The target was the chalcone isomerase domain-containing protein from Aequoribacter fuscus.

Target sequence: MALEIHYLRDIKGSALVTQTVREWESLGLSPETYEPYLKPLESLLPDVKKGDSLTFIVLPGGSNTFYYNGQTLGGLDDPTFGQHFLNIWLSPNTSRPELRAQLLGSNACETLAC

Starting minibinder sequence: GEYDKYAEITIYPPVKDKDGKTYTPIILLVEIDGKKEYVFKAKGASEKLIKELSELFKRPKRTAKSNLEL

Computed backbone of the complex, before any changes:
């Protein structure tokens, strides 16, 4: 699965990491699980500018990769990270259920291949 | 309003071929002559499969404006 983020505003990479943690906590993900992700994420995520694109790809088998404006940033060497990151938008427990509904449409299981 | 929107998010779900094999497309954004184009690549895919997957990406995407600072 791929998720593309086209930015409408400048956001500092540190703010992206901070928001990621807030969303994982809102999903009930334990700090024990997400804490090992933080330093790699701080290294990977750039300051983003309005008009830029950050794309996240999760492959079968759990590998993940970030791309910024078409250039690879790399990924995290953890087979579960990709799903935890996608869950920020796509989990039934997302903090933004209206956004999830717009992304998945009327048949979430068909879109996600439940 | 518009001032609380941070991004437009598009999802690209996994693609299955006729034999049920699942592929996740790799999407690259490139700029050619001032135009931004997405270049689709799939690891290990034949030219025929790349063409079929490229036709899939021409279908209407699901895009939404996000109020997450992410």
């Amino acid at each position: 699965m791929a998720l593309e983020i086209h930015y409408l505003r400048d956001i500092k990479g540190s703010a992206l990491v901070t928001q990621t943690v807030r969303e994982w906590e809102s999903l009930g993900l334990s700090p024990e699980t997400y804490e090992p992700y933080l330093k790699p994420l701080e290294s990977l995520l750039p300051d983003v500018k309005k008009g830029d694109s950050l794309t996240f790809i999760v492959l079968p088998g759990g590998s993940n990769t970030f791309y910024y404006n078409g250039q690879t940033l790399g990924g995290l060497d953890d087979p579960t990270f990709g799903q935890h990151f996608l869950n920020i938008w796509l989990s039934p427990n997302t903090s933004r259920p209206e956004l999830r509904a717009q992304l998945l449409g009327s048949n979430a299981c068909e879109t996600l291949a439940c | 309003g518009e001032y609380d929107k941070y991004a437009e998010i598009t999802i690209y779900p996994p693609v299955k071929d006729k034999d049920g094999k699942t592929y996740t497309p790799i999407i690259l954004l490139v700029e050619i002559d001032g135009k931004k184009e997405y270049v689709f690549k799939a690891k290990g895919a034949s030219e025929k499969l790349i063409k079929e997957l490229s036709e899939l990406f021409k279908r209407p995407k699901r895009t939404a404006k996000s109020n997450l600072e992410l």

Every structure and every effect on binding described here was predicted by computation, not measured.

## Design 1

The binder substitutions A7L/I27F were disfavored by the calculation. Both enlarged a hydrophobic side chain on a strand, but neither this design nor the starting sequence could be placed reliably on the target, so no contacts explained the result. The starting sequence remained the parent sequence, the one on which the next design was built.

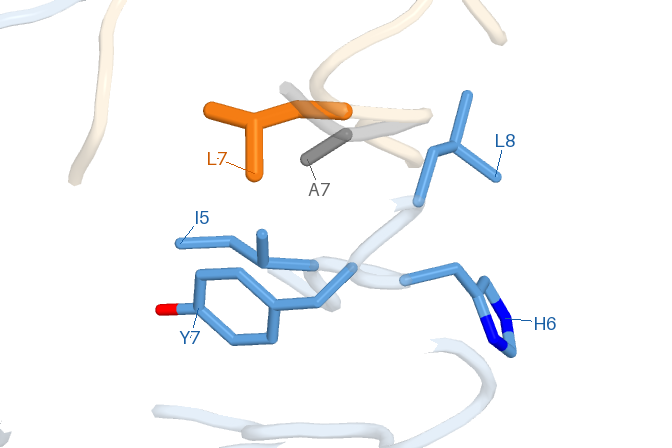
A7L near target Ile5, His6, Tyr7 and Leu8, with the old side chain gray, the new one orange and target residues blue. These views use one predicted model apiece and draw its polar contacts as dashes; the text counts only contacts that most of the models share.

## Design 2

With E2W/A7Y, the predicted effect was negative. Aromatic rings replaced a charged loop residue and a small strand residue, but the binder's position stayed uncertain, and the pair was dropped.

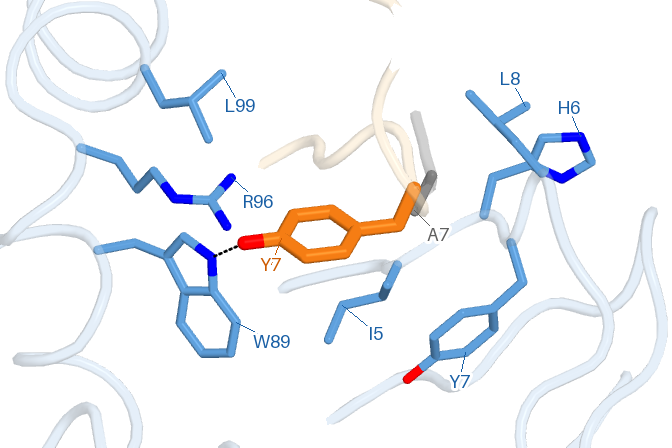
A7Y with target residues including Tyr7, Trp89 and Leu99.

## Design 3

A7Y/S66L/L70I was predicted to impair binding. It added bulk to the first and last strands and moved the branch point of the C-terminal side chain. No dependable binding mode emerged to show why it fell behind.

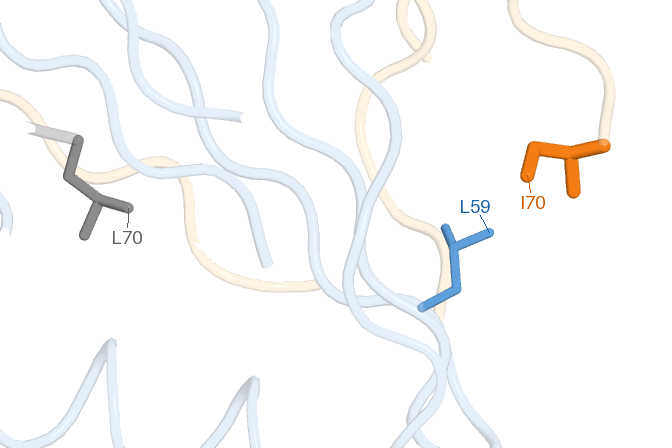
L70I near target Leu59, with the old binder overlaid on the new pose.

## Design 4

The calculation disfavored Y12L/I26V/L70E. Two strand residues became smaller and the terminal leucine became acidic, with the binder's placement still unresolved. The parent sequence was kept.

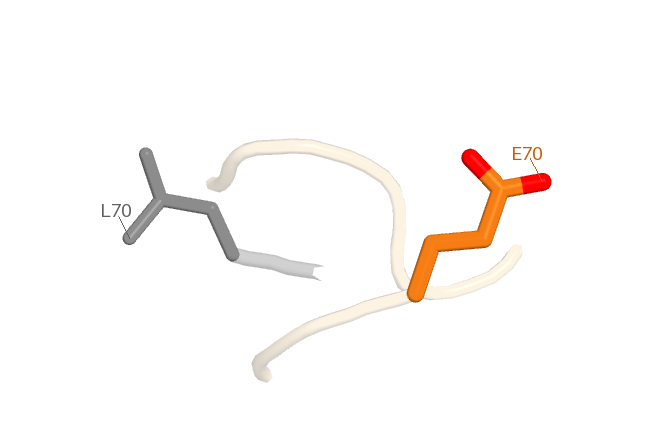
L70E, with the old binder overlaid on the new pose and no target residue close enough to draw.

## Design 5

For L68D/L70W, the predicted effect was negative. The C-terminal tail traded its leucines for a carboxylate and an indole, but the model was too uncertain to say what either touched.

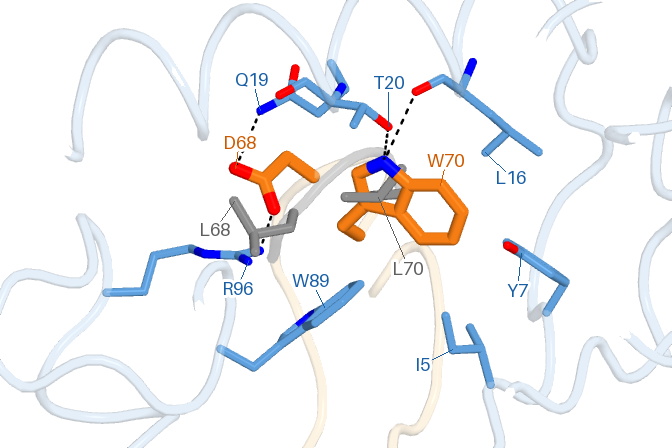
L68D/L70W with target residues including Gln19, Trp89 and Arg96.

## Design 6

L29Y/L68I/L70P was disfavored. It put an aromatic ring on the fourth strand and restricted the tail's backbone, again without producing contacts that could be trusted.

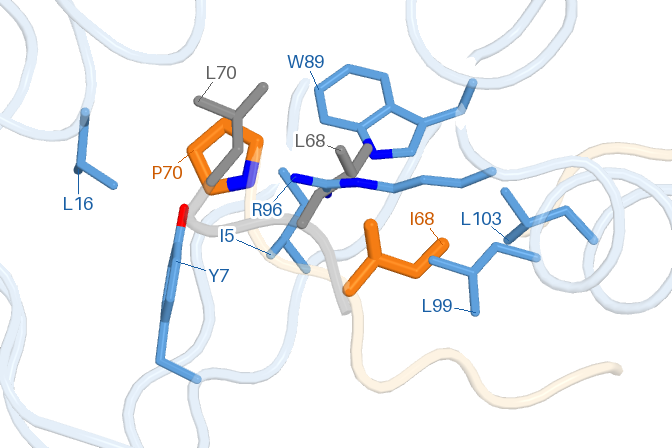
L68I/L70P with target residues including Tyr7, Trp89 and Leu99.

## Design 7

Y6I/Y12H/L68Q was predicted to weaken binding. Removing tyrosines from the first strand and making the tail more polar left the binding mode undefined, so the parent sequence was still the starting one.

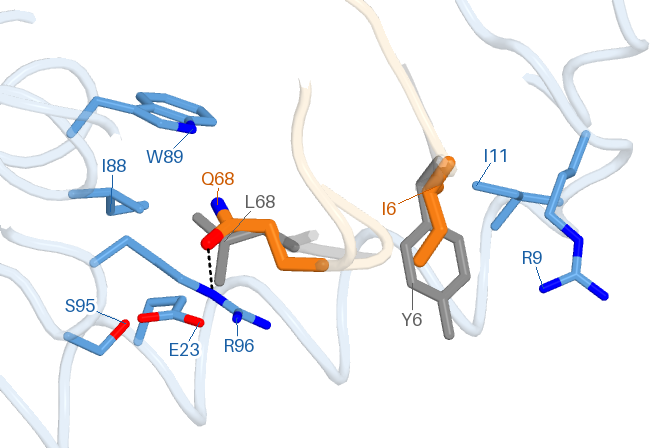
Y6I/L68Q with target residues including Arg9, Ile11 and Trp89.

## Design 8

I27P/L70I was strongly favored by the calculation and became the parent sequence. The binder now had a well-defined position. Its Pro27, in the fourth strand, rested against target Ala2 and Thr55 and made a backbone hydrogen bond to Thr55. Its terminal Ile70 lay among target Gln19, Phe85, Ile88 and Trp89, a largely hydrophobic group suited to a branched aliphatic side chain, while its backbone hydrogen-bonded to target Tyr7. The binder's first strand also paired with the target's N-terminal strand.

L70I had not settled the binder in design 3, which hinted that Pro27 mattered, perhaps by reshaping its strand. That design carried other substitutions, however, so the credit could not be divided.

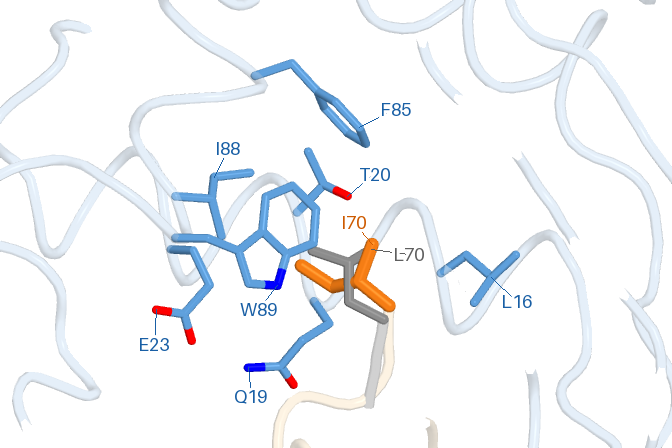
L70I with target residues including Gln19, Phe85, Ile88 and Trp89.

## Design 9

With E8D/P14I, the modelled interface deteriorated sharply. Binder Asp8 kept the backbone pairing with target His6 but lost the contact that the longer glutamate had made with target Leu8. Binder Ile14, like the proline before it, only grazed target Met1.

Although binder Tyr12 gained a contact with target Glu4, the fourth strand loosened, losing its hydrogen bond to target Thr55 and its contacts with target Ser53 and Gly70. Removing a loop proline may have let the binder shift, but neither substitution was tested alone, and both were discarded.

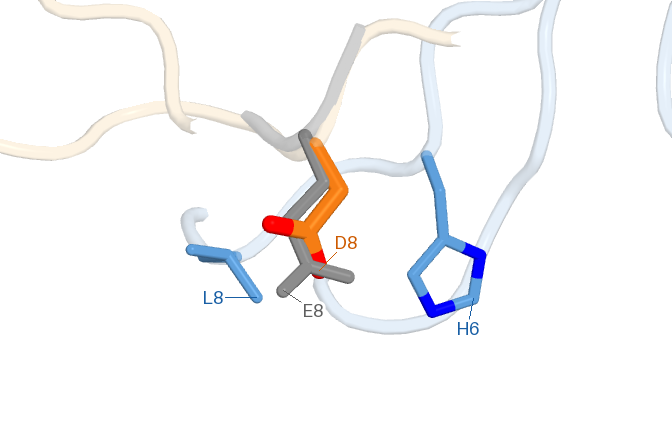
E8D with target His6 and Leu8.

## Design 10

I26V/L29P/I70L was predicted to impair binding. Binder Val26, one carbon smaller than isoleucine, still reached target Ile57 but no longer Tyr67. Binder Pro29 gave up the leucine's contact with target Ser53, and it removed a backbone amide from a strand. Binder Leu70 stayed at the same site, exchanging target Phe85 for Leu16 and Thr20.

Binder Pro14 moved closer to target Met1, but hydrogen bonds to target Thr55 and Gly51 disappeared, as did a contact with target Gln102. A poorer fit along the fourth strand was a plausible cause, and the parent sequence stood.

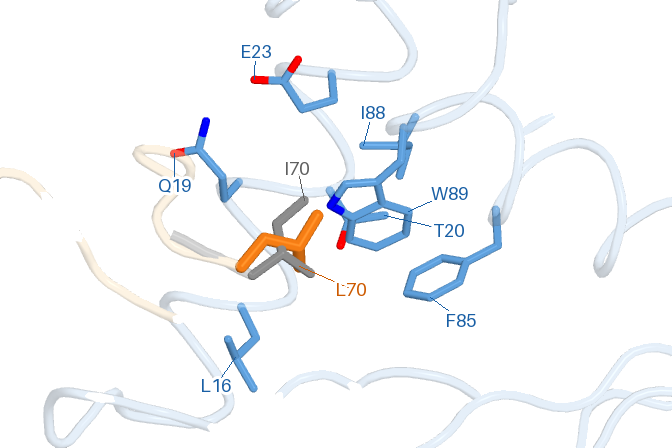
I70L with target residues including Leu16, Thr20, Phe85 and Trp89.

## Design 11

The modelled interface improved greatly with A7S/Y12W/P60K, which became the parent sequence. Binder Trp12 preserved the tyrosine's backbone pairing and side-chain contact with target Ala2 and added a hydrogen bond to target Glu4. An indole NH is a good donor for a carboxylate, so this was the most visible candidate for the gain.

Binder Ser7 lay against target Tyr7 just as alanine had. Position 60, in the binder's helix, made no lasting contact as either proline or lysine, so any benefit there was probably indirect. None of these substitutions was isolated.

Binder Pro14 also settled against target Met1, while the Leu8 and Ser53 contacts and the Thr55 hydrogen bond on the target were lost. Their loss was therefore unlikely to be the whole explanation for designs 9 and 10.

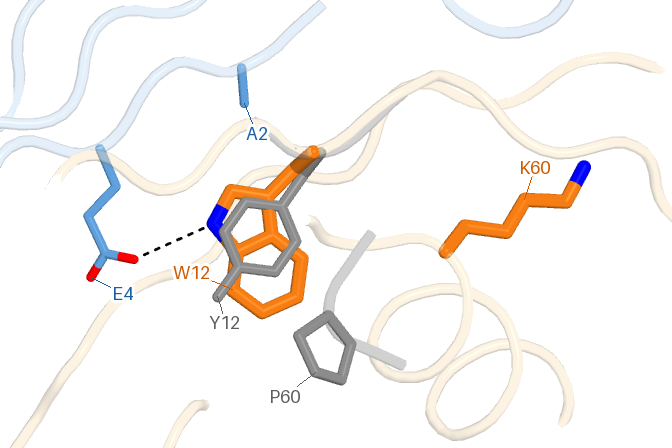
Y12W/P60K, with target Ala2 and Glu4 drawn.

## Design 12

S7Y/I26Y had a large negative predicted effect. Binder Tyr7 reached beyond target Tyr7 to Ile5 and Trp89, hydrogen-bonding to the latter, and binder Tyr26 kept the isoleucine's contacts with target Ile57 and Tyr67. Binder Ala64 also picked up target Leu99.

However, binder Tyr3 and Lys5 lost their backbone hydrogen bonds to target Arg9, and binder Arg62 left target Gly105. A bulky ring at position 7 may have displaced the neighboring backbone, costing more than its new contacts returned. The design was dropped.

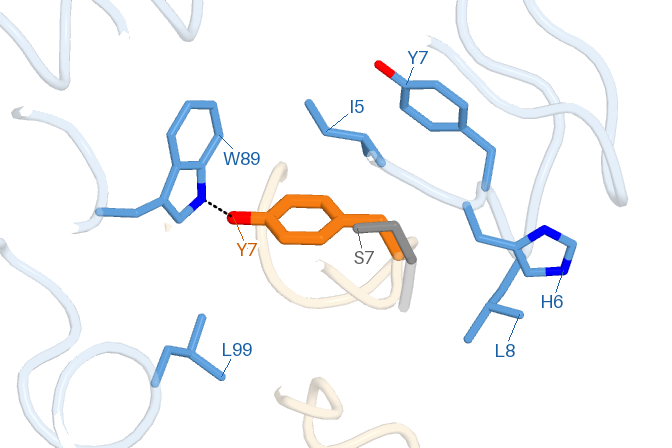
S7Y with target residues including Ile5, Tyr7 and Trp89.

## Design 13

K5E/I26F/L28I left predicted binding essentially unchanged. Binder Phe26 added target Leu59 to Ile57 and Tyr67, and binder Ile28 matched the leucine's contacts with target Tyr67 and Gly70. Binder Pro13 gained target Thr111.

Against that, binder Glu5 only brushed target Leu8 and Arg9, and the backbone hydrogen bonds from binder positions 3 and 5 to Arg9 were gone. Gains and losses may have cancelled. The result suggested that an aromatic ring could fit at position 26, pointing toward Tyr7 as the binder's problem in design 12. The parent sequence was retained.

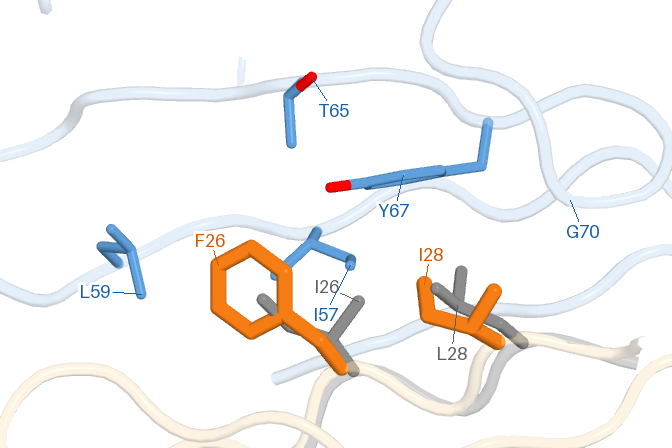
I26F/L28I with target residues including Ile57, Leu59, Tyr67 and Gly70.

## Design 14

The calculation strongly disfavored S7I/T10H/T24K, and the binder could no longer be placed reliably. In the parent sequence, binder Ser7 had touched target Tyr7, Thr10 had paired with the backbone of target Glu4, and Thr24 had lain against target Met1 and Leu59.

Crowding at position 7, loss of a strand-favoring threonine at 10, or a charge beside hydrophobic residues at 24 could each have contributed. None was carried forward.

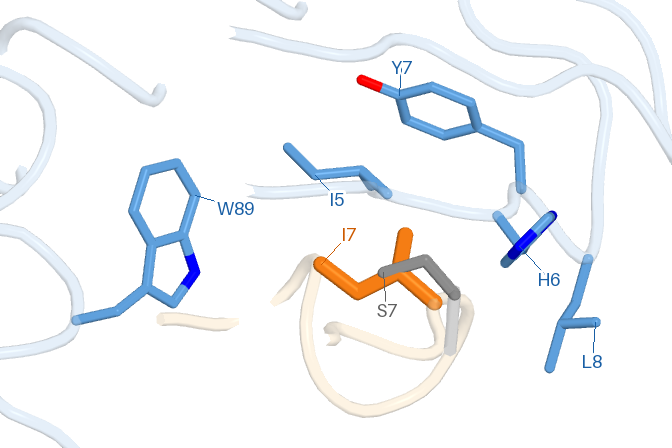
S7I with target residues including Ile5, Tyr7 and Trp89.

## Design 15

S7L/P25L/S66N was predicted to impair binding severely and was set aside. Binder Leu7 added a contact with target Ile5, but binder Lys5 lost its backbone hydrogen bond to target Arg9, echoing design 12. Binder Leu25 remained as peripheral to target Ala2 and Ile57 as the proline had been.

Binder Asn66 kept the contact with target Leu99 and hydrogen-bonded to target Arg96, but binder Asn67 lost its own hold on that arginine, making this more an exchange than a gain. New interactions with target Met1, Leu16 and Thr111 did not compensate. Bulk at position 7 was again a suspect, along with the loss of a loop proline.

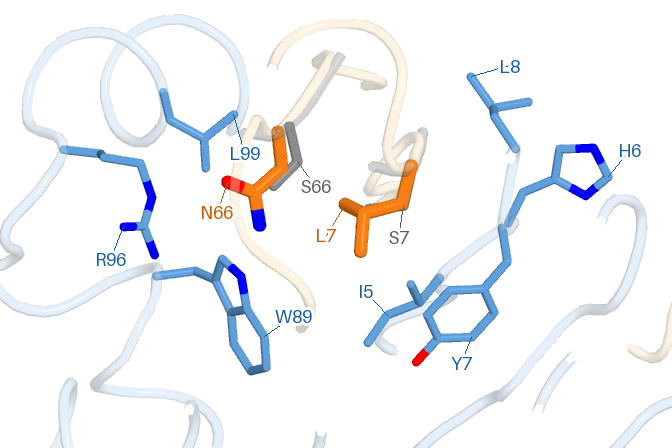
S7L/S66N with target residues including Ile5, Tyr7, Arg96 and Leu99.

## Design 16

With L29A/A64V/S66H, the modelled interface deteriorated. Binder position 29 stayed at the fringe, Val64 added target Leu99 to Gln102 and Leu103, and His66 touched Leu99 as serine had.

Elsewhere, binder Lys36 swapped its hydrogen bond to target Gly51 for a salt bridge with target Glu4, binder Tyr3 lost its bond to target Arg9, and binder Asn67 sat less closely against target Arg96. Larger residues on the last strand may have nudged the binder, although the local contacts showed no clear fault. The parent sequence was unchanged.

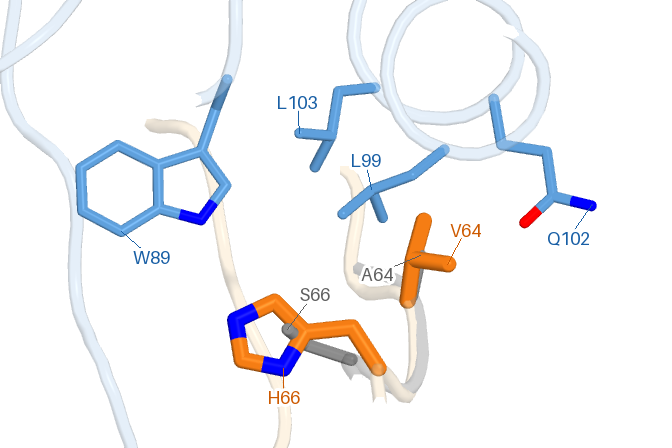
A64V/S66H with target Trp89, Leu99, Gln102 and Leu103.

## Design 17

For L28Q/L29V/L68F, the predicted effect was negative. Binder Gln28 hydrogen-bonded to the backbone of target Gly70 but gave up the leucine's hydrophobic contact with target Tyr67. Binder Val29 stayed marginal.

Binder Phe68 added target Ile88 and Leu99 to Glu23, Trp89 and Arg96, yet nearby Ile70 lost target Phe85, suggesting competition for room within the tail. Binder Lys36 also lost its bond to target Gly51. These substitutions were not kept.

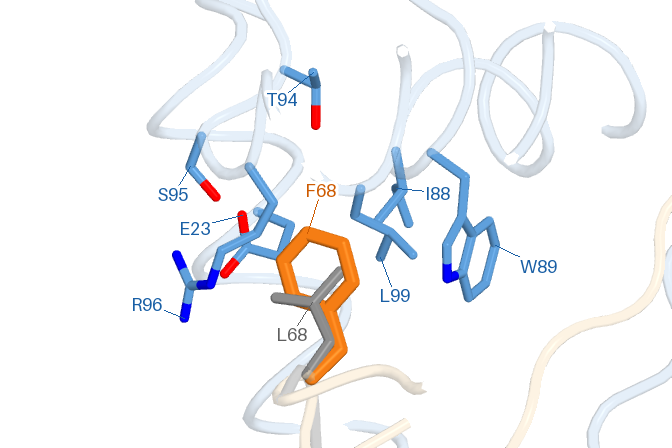
L68F with target residues including Glu23, Ile88, Trp89, Arg96 and Leu99.

## What the predictions favored

The best overall was design 11, carrying A7S/Y12W/I27P/P60K/L70I. It had a confidently modelled interface and was predicted to bind far better than the starting sequence.

Final sequence: GEYDKYSEITIWPPVKDKDGKTYTPIPLLVEIDGKKEYVFKAKGASEKLIKELSELFKRKKRTAKSNLEI

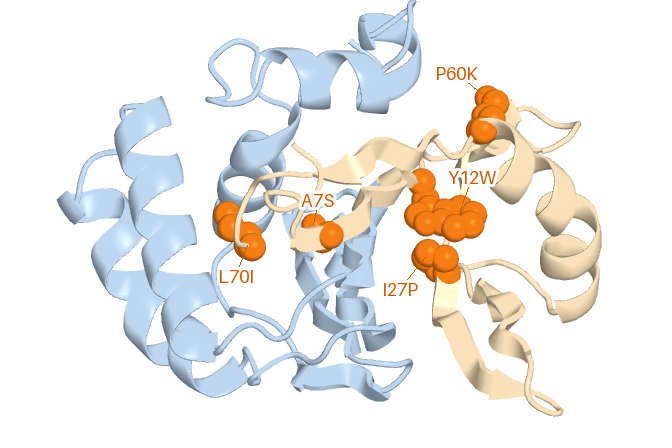
The whole final complex, with the target pale blue, the binder pale orange and side chains that differ from the start as orange spheres.

The predictions favored a binder that extended the target's sheet. Binder Tyr6, Glu8, Thr10 and Trp12 paired through their backbones with target Leu8, His6, Glu4 and Ala2, and binder Tyr3 and Lys5 held target Arg9. Hydrophobic Ile9 and Ile11 on that binder strand met target Leu3, Ile5, Leu90 and Leu103. Binder position 7 did best when small, and position 12 with an aromatic hydrogen-bond donor for target Glu4, which binder Tyr38 also engaged.

On the fourth strand, the favored pattern was Pro27 flanked by hydrophobic residues at 26 and 28, large enough to reach target Tyr67. On the last strand, small residues at 64 and 66 suited target Leu99, Gln102 and Leu103, with binder Arg62 and Asn67 hydrogen-bonding to target Gln102 and Arg96. In the tail, aliphatic Leu68 and Ile70 covered the patch around target Trp89.

Because substitutions came in groups, the cautions were inferences. The calculations argued against bulk at binder positions 7, 64, 66 and 68, a smaller residue at 26, polar or charged replacements for Leu28 and Thr24, and removal of the loop prolines at 14 and 25. Above all, they disfavored extra side-chain contacts that came with the loss of hydrogen bonds elsewhere in the interface.